Student: How does a helix grip a site where greasy side chains lie among glutamates? The target is a phage related protein from Bacillus, or possibly one domain of it: MIKIELINAKGEKETHTQSFINTRKFRSVLEFAAKVEDESNPLSELEQLDEMIMLVANLFDTDAVTFDTILDGVEGSKIAEVLQEIIGDVVGQKETQVQKEENRTELKKTVAKKKK

The starting minibinder, 63 residues long, is: QNKKILKRLKRIKLKLMIIIIRFRIRMYKRKAKKGKKGAKKELEALEEELEELEEELEEAEAQ

Backbone model:
Amino acid sequence: MIKIELINAKGEKETHTQSFINTRKFRSVLEFAAKVEDESNPLSELEQLDEMIMLVANLFDTDAVTFDTILDGVEGSKIAEVLQEIIGDVVGQKETQVQKEENRTELKKTVAKKKK
Amino acid sequence: QNKKILKRLKRIKLKLMIIIIRFRIRMYKRKAKKGKKGAKKELEALEEELEELEEELEEAEAQ
Repeated sequence: MIKIELINAKGEKETHTQSFINTRKFRSVLEFAAKVEDESNPLSELEQLDEMIMLVANLFDTDAVTFDTILDGVEGSKIAEVLQEIIGDVVGQKETQVQKEENRTELKKTVAKKKK
Repeated sequence: QNKKILKRLKRIKLKLMIIIIRFRIRMYKRKAKKGKKGAKKELEALEEELEELEEELEEAEAQ
């Protein structure tokens, strides 16, 4: 589950959550990582920031979380920390999912051996 | 198979965190230039964190 806290146009705090990160959303994370690794086309500081904001907006299904609402609703002094937390959580959730799949596979092998 | 996937995810996470911490370092360098209190101490902490992340990434890529 990832969360983002936005300040809306009325000045009120809104908290949005996204529990399910599908393959298309995770692919967006991998595409950004590949862009950053591409030394032949280095991104400027502004391009990196904009790409990360677009990436995070795309992780949420709700229309309330967009490039513009993140840009308007997160303090400029905190935007890098917010992006770090969300992007780190997305990769961490995938690591946990892959580890759980490995654990279930090992358990199935143990059960199958006992029944033979 | 899943161990290869976990290693790849670790490298990706480290690379992304390094990019973001470099953003934070640039922000705090500007604050320290302006003489903001506590900015230099926070900058030193961020630079140490960056070194740790870069060492972790180097180890992960050596795998």

Tutor: It must cover the nonpolar patches while leaving charges near water or a partner, and here its first helix makes the contacts. All structures and changes in binding are computed, not measured. Each variant mutates the binder and is compared with the parent sequence, the best design so far.

Student: What does N2F do?

Tutor: Predicted binding stays about the same. Near the helix's start, the ring keeps asparagine's contacts with target V98 and E102 and adds E101, to no evident benefit.

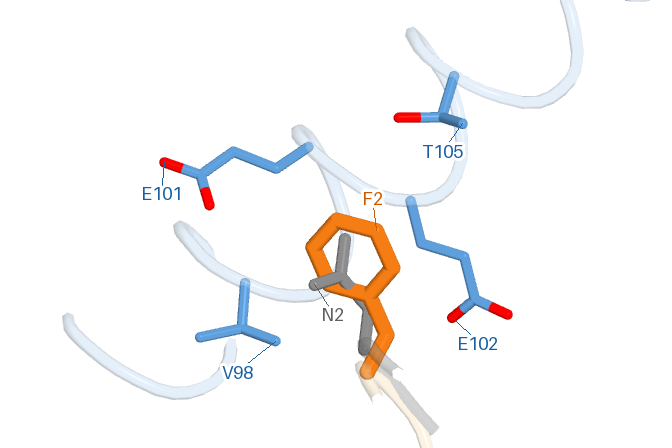
N2F near target V98, E101 and E102, with the old side chain gray, the new one orange and target residues blue. These views use one predicted model apiece and draw its polar contacts as dashes; some don't hold up in repeat predictions, and the text doesn't count them.

Student: And I12V?

Tutor: It is predicted to bind about equally. The shorter side chain trades target L30 for A33, one nonpolar neighbor for another.

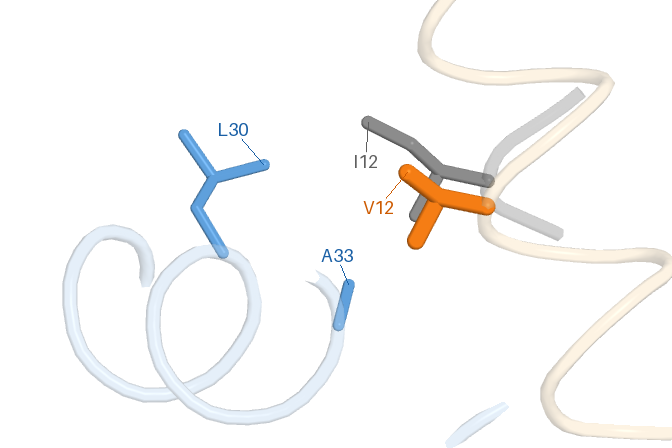
I12V beside target L30 and A33.

Student: What about L16E?

Tutor: That is predicted to bind worse. Leucine rests against target F32 and A33, while the variant has no reliable pose. Burying a carboxylate there is probably costly.

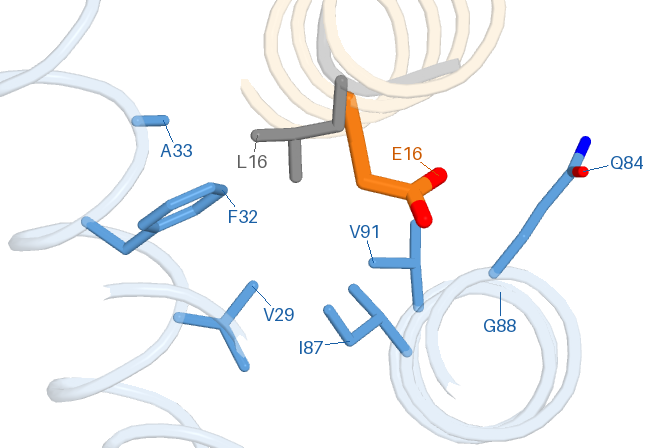
L16E with target F32, A33 and I87.

Student: F23A?

Tutor: The prediction is worse binding. Phenylalanine covers target E45, Q48, L49 and M52. The variant cannot be placed confidently, but a methyl group would presumably leave that pocket underfilled.

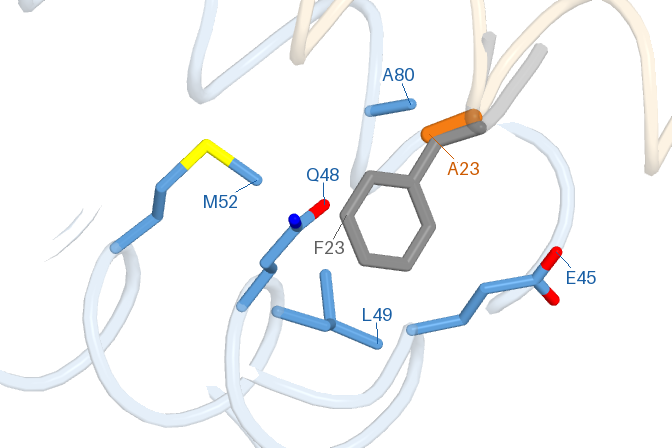
F23A with target E45, Q48, L49 and M52.

Student: How does N2Q+R26N fare?

Tutor: Predicted binding is essentially unchanged. Glutamine reaches target E101 and hydrogen-bonds to the backbone of E102. Asparagine replaces arginine's salt bridge to target E45 with a hydrogen bond. Either both matter little or they offset each other.

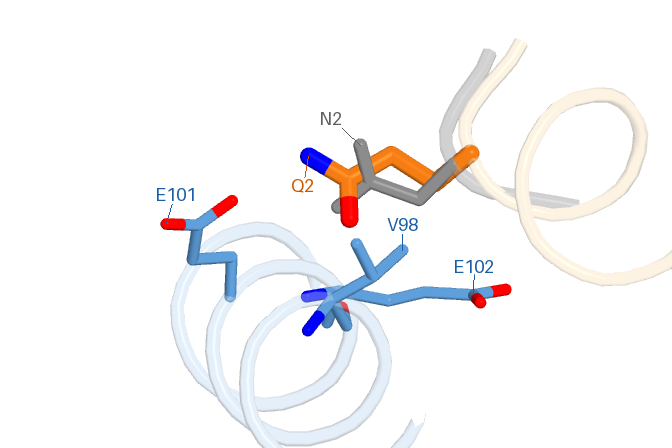
N2Q near target V98, E101 and E102.

Student: L6E+R26K?

Tutor: This pair is predicted to bind worse. Leucine lies against target E95, V98 and Q99, arginine pairs with E45, and the variant's pose is uncertain. Lysine preserves the charge, so I suspect repulsion between the new glutamate and target E95, though neither mutation is isolated.

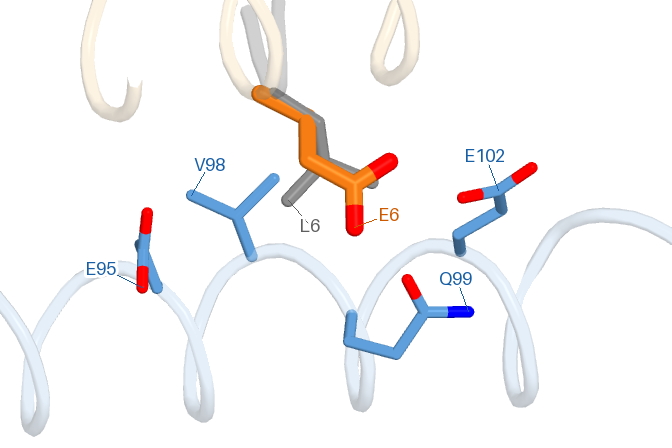
L6E with target E95, V98 and Q99.

Student: What happens with M17N?

Tutor: Little changes in predicted binding. Methionine's packing on target Q84 and G88 gives way to a hydrogen bond with Q84, while binder R24 loses its own bond to that residue. The position seems to tolerate polarity.

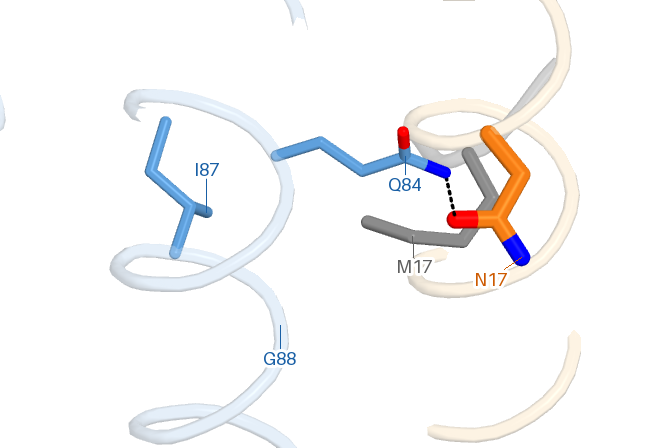
M17N beside target Q84, I87 and G88.

Student: K13A+F23N?

Tutor: Binding is predicted to be worse. The mutations remove a lysine that touches target V91 and pairs with E95, and the ring beside target L49 and M52. No dependable pose emerges, and either loss could be responsible.

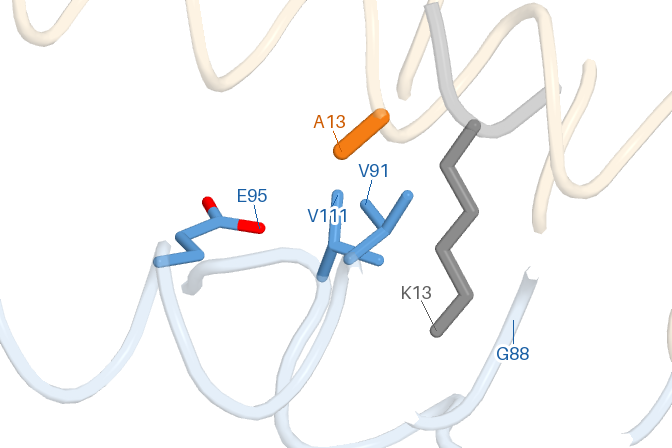
K13A near target V91 and E95.

Student: And I20L?

Tutor: It is predicted to bind better and becomes the parent sequence. Leucine keeps the contacts with target M52, A80 and Q84 and also reaches L83. Binder I21 now touches Q84, although binder R24 loses its salt bridge to target E81. Branching farther from the backbone probably fits this pocket more closely.

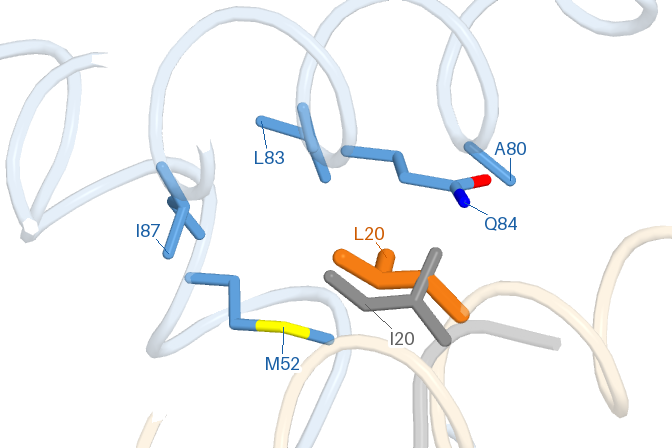
I20L among target M52, A80, L83 and Q84.

Student: L9M+L16N?

Tutor: Far worse, by the prediction. In the parent sequence, L9 meets target F26, K94 and E95, and L16 now meets F32 and I87. The variant has no trustworthy pose. An amide in that greasy patch is a plausible cause, but methionine may contribute.

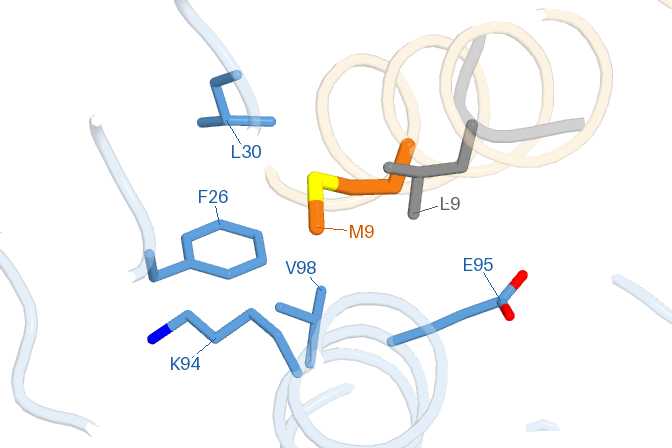
L9M with target F26, K94 and E95.

Student: What does K15H do?

Tutor: It is predicted to bind worse. Lysine forms a salt bridge with target E37, whereas the shorter, mostly neutral histidine touches V36 instead. Binder M17 also loses its packing. The missing charge pair likely matters.

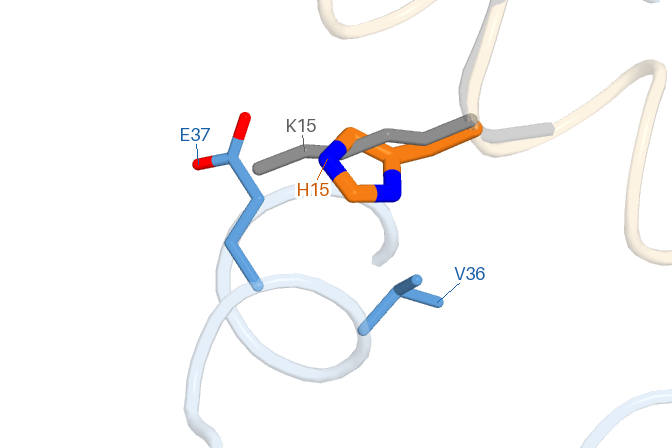
K15H beside target V36 and E37.

Student: I12V+M27Y?

Tutor: Together they are predicted to bind better, and both enter the parent sequence. Valine touches target L30 and A33, where isoleucine in this background touches only A33. Tyrosine, like methionine, lies against S77 in a target loop. The earlier neutral I12V points toward tyrosine, but the background differs, so the credit is uncertain.

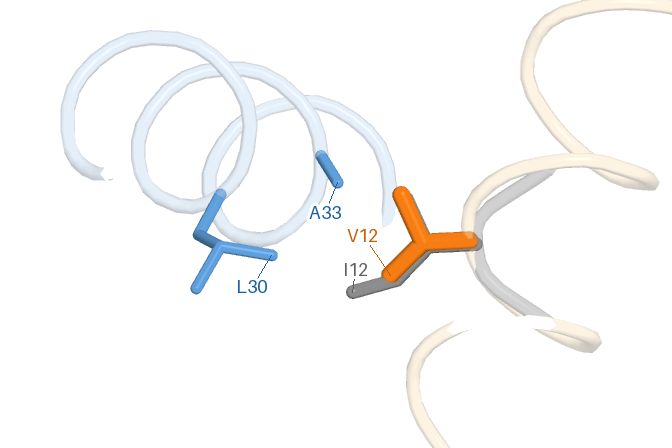
I12V with target L30 and A33.

Student: L9I+K10S?

Tutor: Worse binding is predicted. Isoleucine keeps target F26 and E95 but loses K94. Serine hydrogen-bonds to E95, which lysine only grazes. Poorer packing or the lost positive charge may outweigh that bond.

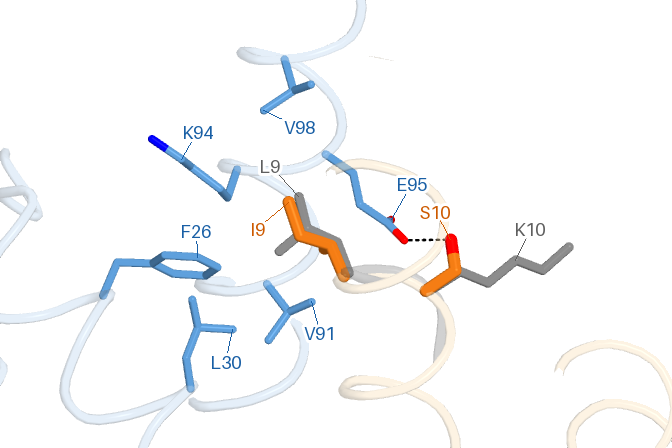
L9I+K10S near target F26, K94 and E95.

Student: L20I+Y27H?

Tutor: This variant is predicted to bind far worse. Isoleucine gives up target L83, while histidine still meets S77. That fits the earlier preference for leucine at 20, though the smaller, more polar ring at 27 may add to the loss.

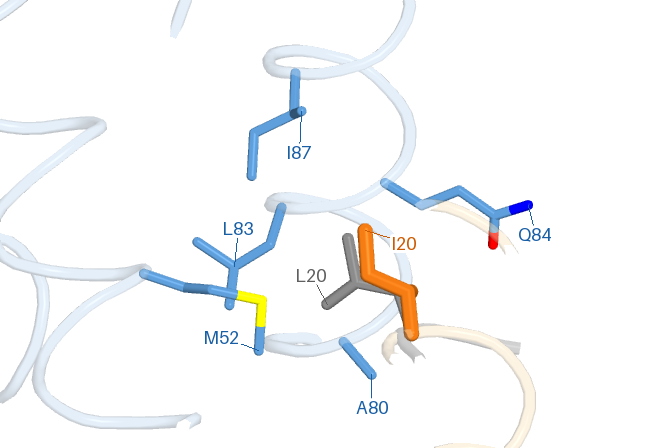
L20I among target M52, A80, L83 and Q84.

Student: R24K?

Tutor: Predicted binding holds roughly steady. Lysine keeps the packing on target A80 and E81 and the hydrogen bond to Q84. Some contacts disappear elsewhere, including the salt bridge from binder K13 to target E95, without evident cost.

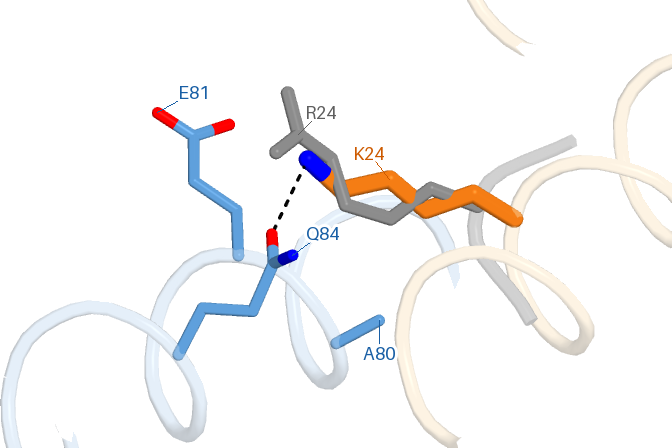
R24K beside target A80, E81 and Q84.

Student: N2H+R11K?

Tutor: The pair is predicted to bind better and is carried forward. Histidine retains target V98 and E102, adds E101 and hydrogen-bonds to E102. Arginine at 11 only brushes target E37, and lysine has no lasting contact. Phenylalanine and glutamine also reach E101 without a gain, so that contact alone is an unlikely explanation. The hydrogen bond may help, but the mutations are not separated.

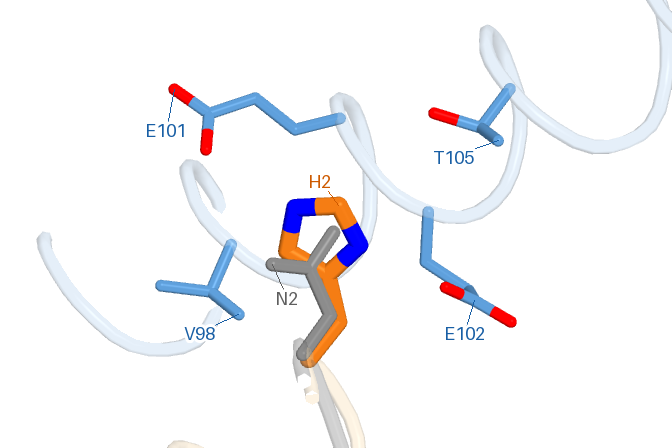
N2H near target V98, E101 and E102.

Student: And L16I+F23I?

Tutor: Better binding is predicted, and both are kept. Position 16 stays against target F32 and I87. Position 23 keeps E45 and exchanges L49 for A80. Binder I19 gains target F32, while a few other contacts vanish. Both sites remain substantially hydrophobic, but the contacts do not clearly explain the gain.

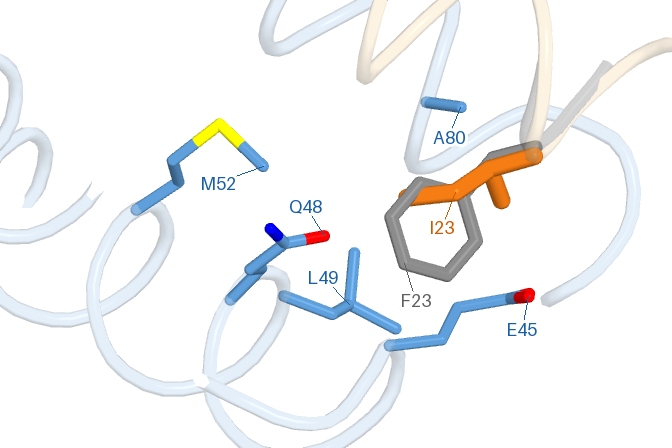
F23I with target E45, L49 and A80.

Student: Which design is best overall?

Tutor: That last variant, predicted to bind far better than the start, with a confidently modelled interface. It carries N2H+R11K+I12V+L16I+I20L+F23I+M27Y: QHKKILKRLKKVKLKIMIILIRIRIRYYKRKAKKGKKGAKKELEALEEELEELEEELEEAEAQ

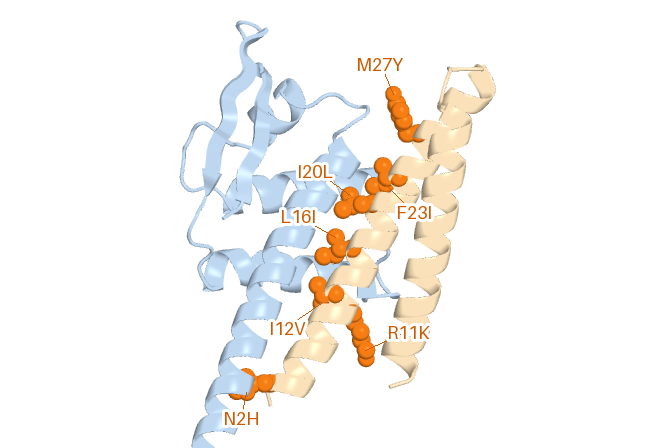
The final complex, target pale blue and binder pale orange, with side chains that differ from the start as orange spheres.

Student: So what does this target want from a binder?

Tutor: The predictions favor a hydrophobic stripe along one helix: leucine at 20 reaching target L83, leucine or isoleucine at 16 against F32 and I87, and a sizable nonpolar residue at 23. They also favor a long positive side chain at 15 for target E37. On evidence from paired mutations, they lean toward leucines at 6 and 9, histidine at 2 and tyrosine at 27. Positions 12, 17, 24 and 26 tolerate the alternatives tried. The things to avoid appear to be charged or polar residues at 16, small ones at 23, isoleucine at 20 and probably an acid at 6, facing target E95.